Ranking mutations in a minibinder against a Toprim domain-containing protein

The target is a Toprim domain-containing protein from Alphaproteobacteria.

Target sequence, which may be a single domain of the protein: MAKPIHGTLAENYLRSRGINCPLGESLRFHPSCWHPSGQKLPAMVALVEGAERLAIHRTYLRADGMGKAKTEPAKAMLGSVAGGAVRLSDGSDKLIVCEGIETGLSLLSGLVRGSVSVWAALSTSGMKALTLPANPALLTVATDGDEAGQQAGHALATRATALGWKVSLLPAPDGRDWNDILMMKGAAA

Starting minibinder sequence: MSLKDIDAIALKEVYPKLKEARKIYKHRLKMNGLTGGGYYSDREIRYAKSQVDRWENDTSLIKMWQ

The predicted pose of the binder on its target:
Amino acid sequence: MAKPIHGTLAENYLRSRGINCPLGESLRFHPSCWHPSGQKLPAMVALVEGAERLAIHRTYLRADGMGKAKTEPAKAMLGSVAGGAVRLSDGSDKLIVCEGIETGLSLLSGLVRGSVSVWAALSTSGMKALTLPANPALLTVATDGDEAGQQAGHALATRATALGWKVSLLPAPDGRDWNDILMMKGAAA
Amino acid sequence: MSLKDIDAIALKEVYPKLKEARKIYKHRLKMNGLTGGGYYSDREIRYAKSQVDRWENDTSLIKMWQ
Repeated sequence: MAKPIHGTLAENYLRSRGINCPLGESLRFHPSCWHPSGQKLPAMVALVEGAERLAIHRTYLRADGMGKAKTEPAKAMLGSVAGGAVRLSDGSDKLIVCEGIETGLSLLSGLVRGSVSVWAALSTSGMKALTLPANPALLTVATDGDEAGQQAGHALATRATALGWKVSLLPAPDGRDWNDILMMKGAAA
Repeated sequence: MSLKDIDAIALKEVYPKLKEARKIYKHRLKMNGLTGGGYYSDREIRYAKSQVDRWENDTSLIKMWQ
């Protein structure tokens, strides 16, 4: 029942947040995804790669596509991330790691330059535990402007440096996430 | 390991859960039928159905990534 994301409610939701980058095969749409409350909701579905076992992340959406569903939980995981990430793009210049899918897509929507691989680790614990590619290269750790995200980003940066990566940090301003920055940029243009 | 291999492993874990959920749901429907209703509450019937729906949904999500 999960469908390609093009032309779906999930694509419309992402576009409403200023996201205009290409959307890859790791993101799909489920029009009626089971929710732990027993109801079914439309959902953006994301494949986690690099984990030992299959993991599929879902973000529940409002039926009108104008936001995340106001449900508990608003997101759910099938399986365990266990060192994996959602791979939002594949590029040759460097790896960028962020926490949220929308953060990574915001970066790809004109906030970063070049041919970049962007991975969403899905949580602060996912970011800390992320399995990096075996061959060290350039890594940018993009964090949102909250303390927990910054701590997780610094932990990853420290570990990556010890593994031989050349690491830079790309923190969002305090109190904002990168989608906020994208939306502000679009409004000013 | 390929996505097909990972999918097969995940389905091995989900199928027994789906089978058990279906067994429970069928049992609850049967007992209410035999007693003219009320052996299990409406909430208990809906919960068992929701568990069937859950594992059917998980199966569907796993199979879609082939």

All structures and binding effects described here are computed predictions, and none has been measured.

What happens when p.Glu13Asp shortens an acidic side chain in the binder's first helix?

Result: The variant is predicted to bind about as well as the starting design, which remains the incumbent, the best design so far. Both Glu13 and Asp13 form a salt bridge with the target's Arg53, so either length seems to serve. A new salt bridge between binder Asp58 and target Arg58 brings no evident advantage.

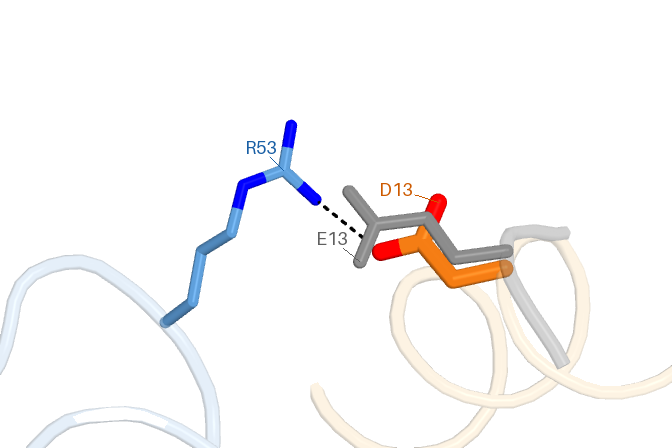
Close-up of p.Glu13Asp, with the old side chain in gray, the new one in orange and the target's Arg53 in blue. Throughout, dashed lines are the polar contacts of just the one model drawn; a bond that most other predictions lack is treated as absent in the text.

How does p.Trp65Tyr, an exchange of aromatic rings near the end of the second helix, affect the binder?

Result: Predicted binding is essentially unchanged, and Trp65 stays. The tryptophan lies against target Ser26, Arg28, Val45, Ala46, Leu47 and Ile56. Tyrosine keeps these neighbors apart from Ala46 and hydrogen-bonds to the backbone of Ser26 and Leu47, which may make up for its smaller ring.

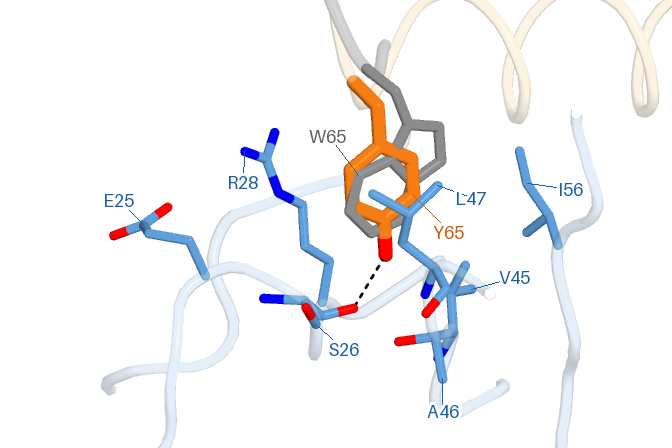
The p.Trp65Tyr site, with target residues including Ser26, Arg28, Val45, Ala46, Leu47 and Ile56.

What about p.Leu61Tyr, one helical turn earlier?

Result: This variant is predicted to bind far more weakly than the incumbent. Leu61 makes hydrophobic contact with the target's Val45 and Leu78, whereas the tyrosine version cannot be placed reliably on the target. A plausible reading is that a long, rigid ring with a polar tip does not fit where leucine does.

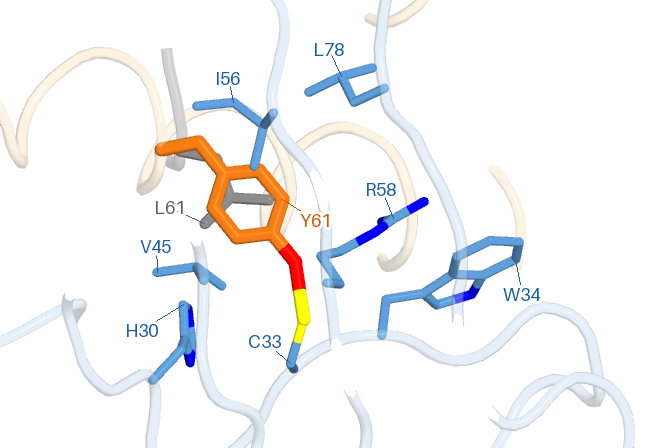
A view of p.Leu61Tyr among target residues including His30, Val45, Arg58 and Leu78.

Back at binder position 65, what does the flexible side chain of p.Trp65Met do?

Result: It scores far below the incumbent. The broad contact that Trp65 makes with target Arg28, Leu47 and their neighbors gives way to an uncertain binding arrangement. Since tyrosine is tolerated here, the site appears to need a flat aromatic face, and hydrophobicity alone seems insufficient.

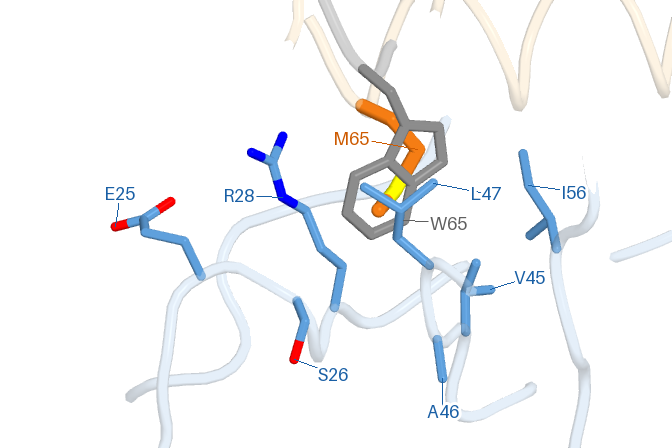
The p.Trp65Met site, with target residues including Ser26, Arg28, Val45, Leu47 and Ile56.

Does a much larger side chain in the first helix, p.Ala10Tyr, change the picture?

Result: The variant scores level with the incumbent and is not kept. Ala10 touches the target's Leu54, but Tyr10 finds no lasting partner. Binder Met1 and Ile9 now meet Leu54, while binder Ile6 loses it and binder Leu3 loses target Leu47. These exchanges may roughly cancel.

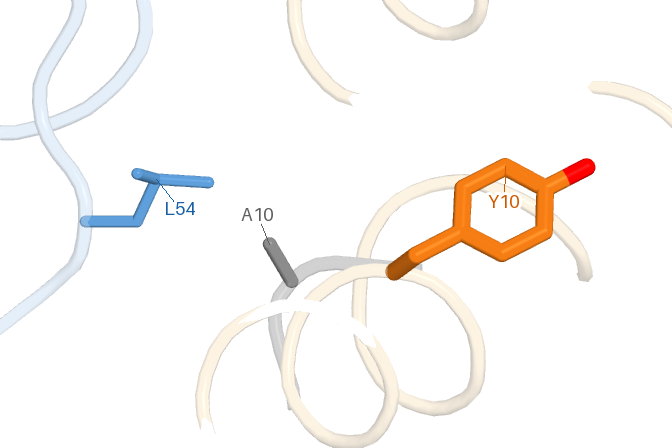
Close-up of p.Ala10Tyr with the target's Leu54.

How does the binder fare with p.Arg54Tyr in its second helix?

Result: Predicted binding is far worse. Arg54 rests against the target's Trp34, and with tyrosine there is no dependable bound structure. Arginine's long, positively charged side chain is generally a good partner for an indole ring, and tyrosine may be unable to reproduce that fit.

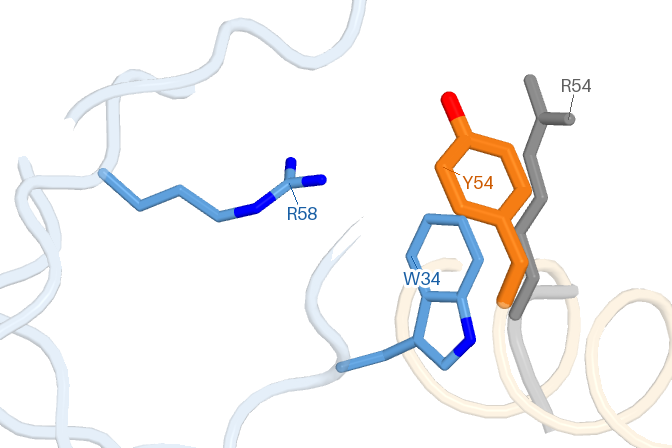
The p.Arg54Tyr variant laid onto the earlier design's pose, with target Trp34 and Arg58.

What follows from trading one hydrophobic residue for another near the binder's C-terminus, in p.Met64Leu?

Result: The variant is predicted to bind much more weakly. Met64 touches target Ala2, and its backbone hydrogen-bonds to target Arg28. The leucine version yields no trustworthy geometry to compare, but its branched side chain may lack the reach and flexibility this spot requires.

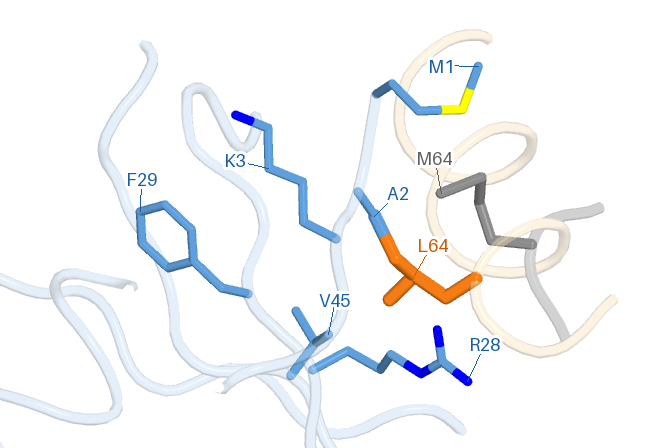
A view of p.Met64Leu with target residues including Ala2, Arg28 and Val45.

What if p.Asp58Trp replaces a small acid in the second helix with a large aromatic?

Result: It scores below the incumbent. Asp58 sits against the target's Leu78, and with tryptophan the binder's placement becomes uncertain. A neighboring leucine might seem to invite a hydrophobic partner, but the indole is perhaps too bulky to fit comfortably.

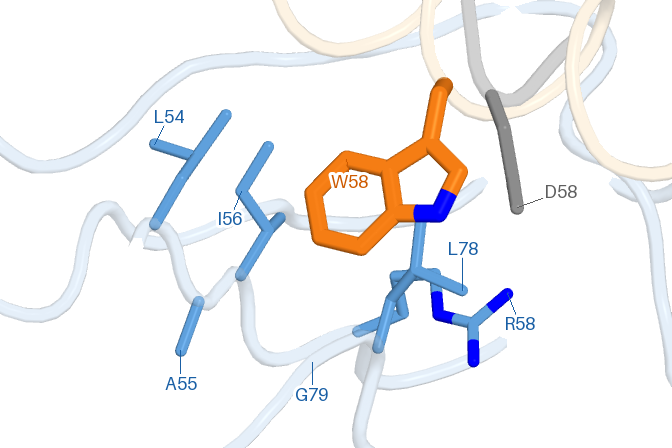
The p.Asp58Trp site, with target residues including Leu54, Arg58, Leu78 and Gly79.

What is the effect of p.Ile6Lys, which puts a positive charge in the first helix?

Result: The variant is predicted to bind far more tightly and becomes the incumbent. Ile6 lies against target Arg53 and Leu54. Lys6 keeps the Leu54 contact and hydrogen-bonds to the backbone of target Ala51. That bond need not be the cause, however: the mutation also removes a side chain that branches right beside the backbone, a shape that may suit this position poorly.

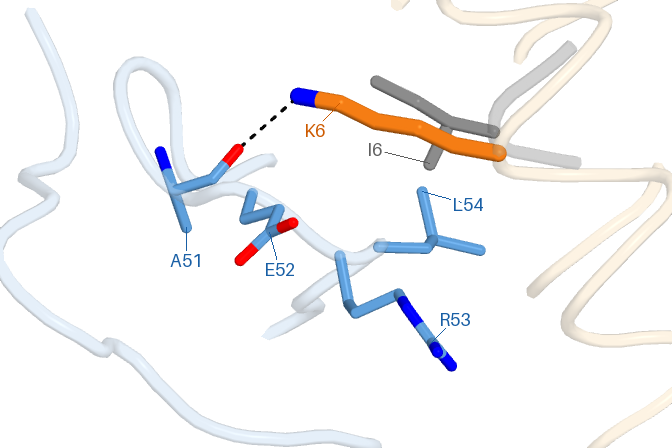
Close-up of p.Ile6Lys with target Ala51, Glu52, Arg53 and Leu54.

With Lys6 carried forward, how does p.Asp53Tyr in the second helix compare?

Result: It is predicted to bind far worse than the new incumbent. Binder Asp53 lies alongside the target's Lys40 and forms a salt bridge with it, while the tyrosine variant has no well-defined position on the target. Losing the charge pair is a likely reason, although added bulk could also contribute.

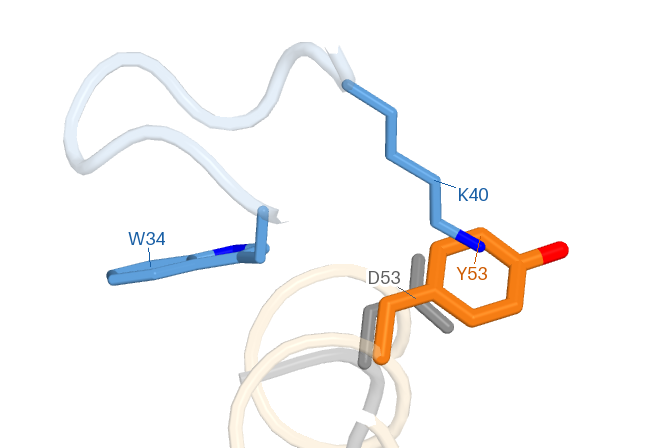
The p.Asp53Tyr variant superimposed on the earlier design's pose, with target Trp34 and Lys40.

How does binder position 64 respond to an aromatic ring, in p.Met64Tyr?

Result: Weaker binding is predicted. In the incumbent, Met64 touches target Ala2, Arg28 and Val45. Tyr64 retains the Ala2 contact and the hydrogen bond from its backbone to Arg28, but no longer nestles against Arg28 or Val45. Methionine's pliable chain seems to follow this surface better, and a new salt bridge from binder Asp58 to target Arg58 does not close the gap.

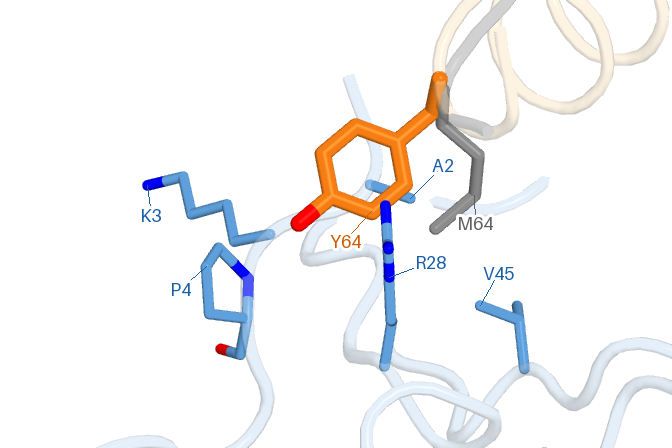
A view of p.Met64Tyr with target residues including Ala2, Arg28 and Val45.

What comes of p.Asn57Thr, a swap between small polar residues in the second helix?

Result: This variant scores above the incumbent and takes its place. Like Asn57, Thr57 touches target Cys33 and Trp34, and it adds a hydrogen bond to the Trp34 backbone. Binder Leu61 also gains contact with target His30. Together these may outweigh a less welcome change, the approach of binder Lys49 to the similarly charged Lys40 of the target.

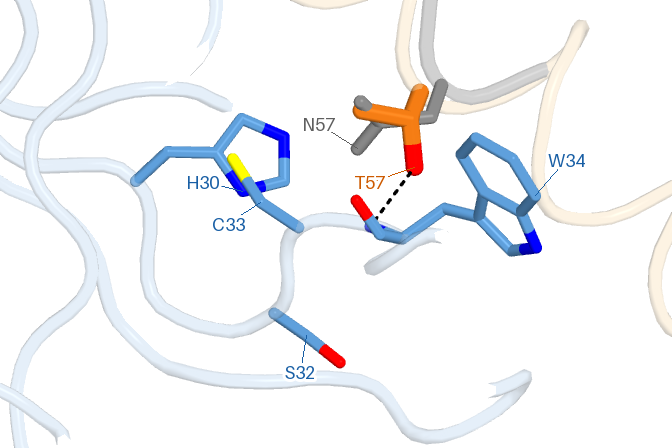
The p.Asn57Thr site, with target His30, Ser32, Cys33 and Trp34.

On a binder that now has Lys6 and Thr57, what does p.Asp7Ile do in the first helix?

Result: It is predicted to bind better, and Ile7 joins the incumbent. Asp7 only grazes the target's Leu54, whereas isoleucine settles against it. The gain probably comes from giving a hydrophobic target residue a nonpolar neighbor in place of a carboxylate that prefers water.

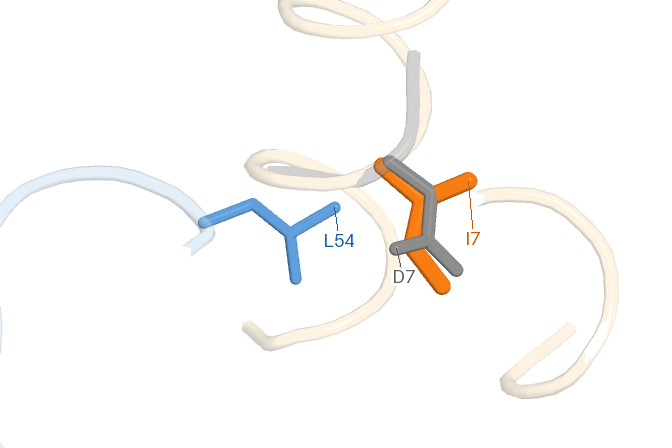
Close-up of p.Asp7Ile with the target's Leu54.

Returning to the second helix, where does p.Asp58Tyr rank?

Result: The variant scores below the incumbent. Tyr58 keeps aspartate's contact with target Leu78, reaches Gly79 and hydrogen-bonds to the Leu54 backbone. In the binder's first helix, Leu3 gains contact with target Leu54, and Ile9 and Glu13 with target Arg53. However, binder Lys6 loses its hold on target Ala51 and Arg53, and binder Ala10 leaves Leu54. Making room for a ring may therefore disturb how the other helix sits.

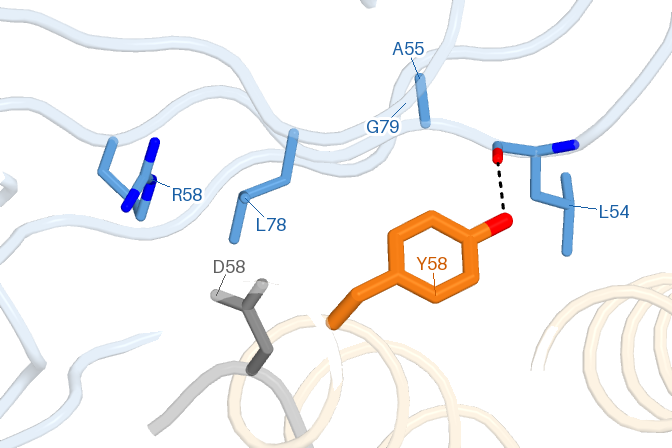
A view of p.Asp58Tyr with target Leu54, Ala55, Arg58, Leu78 and Gly79.

What happens when p.Lys6Leu makes binder position 6 nonpolar again?

Result: Predicted binding is about the same, so Lys6 stays. Leucine touches target Arg53 and Leu54 as lysine does, but cannot make the hydrogen bond to Ala51. In this background, at least, both the bond and the charge seem dispensable. Unlike isoleucine, neither lysine nor leucine branches at the beta carbon, which may be the more important feature.

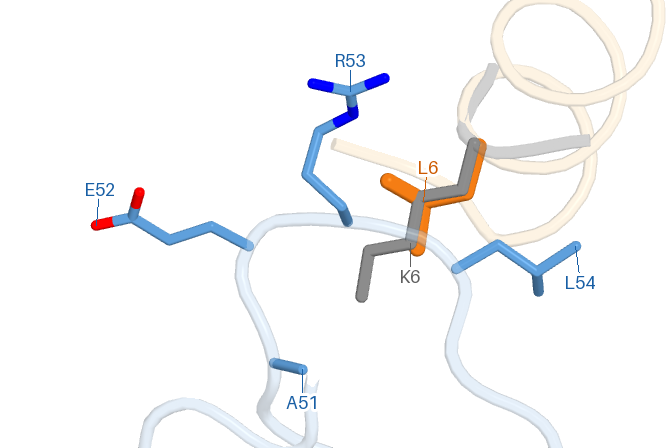
The p.Lys6Leu site, with target Ala51, Glu52, Arg53 and Leu54.

How does a flexible, nonpolar side chain fare at binder position 58, in p.Asp58Met?

Result: It scores on a par with the incumbent and is not adopted. Methionine lies against the target's Leu78 just as aspartate does. Its slim chain apparently fits more easily than a ring, yet the extra hydrophobicity earns nothing noticeable.

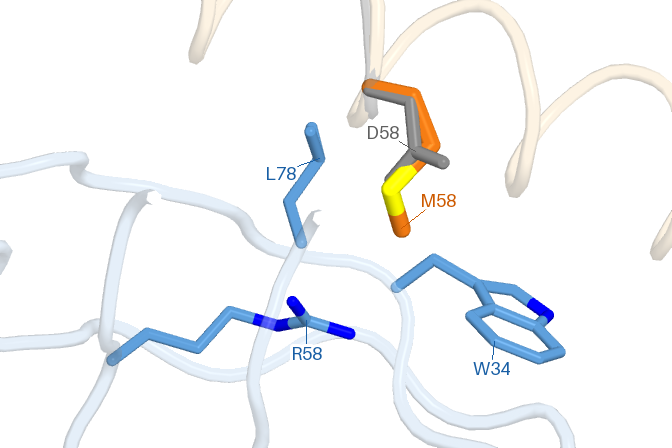
Close-up of p.Asp58Met with target Trp34, Arg58 and Leu78.

What about p.Met1Val, in the loop at the binder's N-terminus?

Result: The variant is predicted to bind much as the incumbent does, and Met1 is retained. Methionine merely brushes target Glu52, and valine has no consistent target contact, so little seems to be at stake here. Farther away, binder Trp65 gains contact with target Val45, while binder Met64 loses target Ala2.

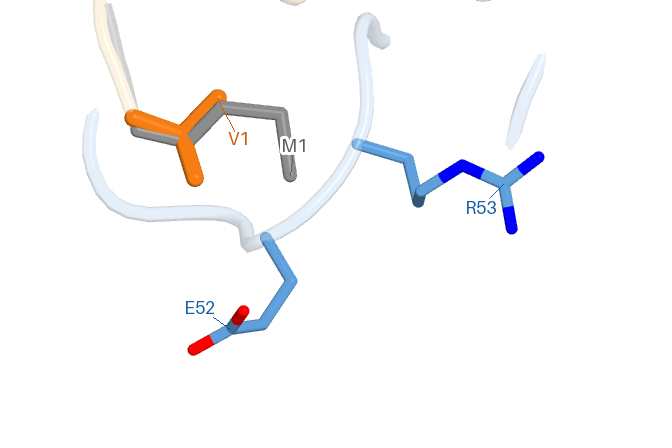
A view of p.Met1Val with target Glu52 and Arg53.

What does p.Asp58Asn do, keeping the side chain's size while removing its charge?

Result: It scores about even with the incumbent, which keeps Asp58. Asparagine preserves the contact with target Leu78. With methionine also tolerated and both tryptophan and tyrosine scoring lower, this position appears more sensitive to rigid bulk than to charge.

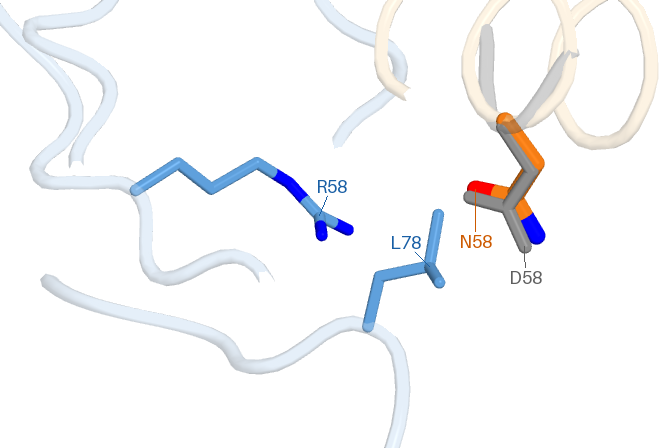
The p.Asp58Asn site, with target Arg58 and Leu78.

The best design of the series is p.Ile6Lys/p.Asp7Ile/p.Asn57Thr. It is predicted to bind far more tightly than the starting design, and its interface is modelled with confidence.

Its sequence: MSLKDKIAIALKEVYPKLKEARKIYKHRLKMNGLTGGGYYSDREIRYAKSQVDRWETDTSLIKMWQ

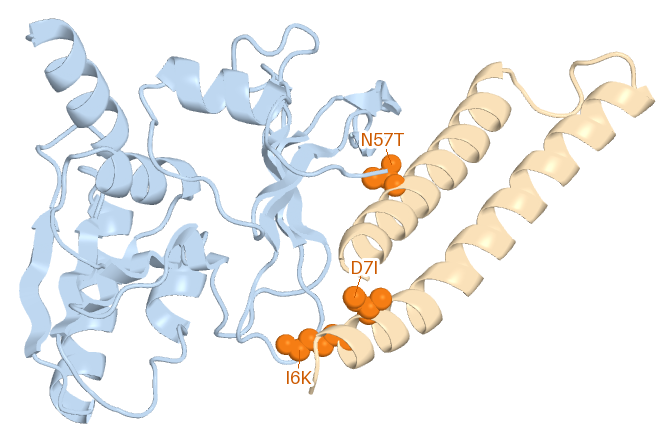
The whole final complex, with the target in pale blue, the binder in pale orange and the side chains that differ from the start as orange spheres.

For the binder's first helix, the predictions favor nonpolar contact around the target's Leu54. Isoleucine is preferred to aspartate at position 7, and alanine suffices at position 10. Position 6 is best served by lysine or, in the background tested, leucine, with isoleucine the residue to avoid. Either glutamate or aspartate at position 13 can pair with target Arg53.

The second helix appears to carry most of the interface. Here the predictions favor an acid at binder position 53 facing target Lys40, arginine at 54 against target Trp34, and threonine at 57 bonding to that tryptophan's backbone. Farther along, they favor leucine at 61 against target Val45 and Leu78, flexible methionine at 64, and an aromatic ring at 65 over target Arg28, Leu47 and Ile56. Binder position 58 accepts aspartate, asparagine or methionine. The choices they disfavor are tyrosine at 53, 54 or 61, a bulky aromatic at 58, leucine or tyrosine at 64, and methionine in place of the ring at 65.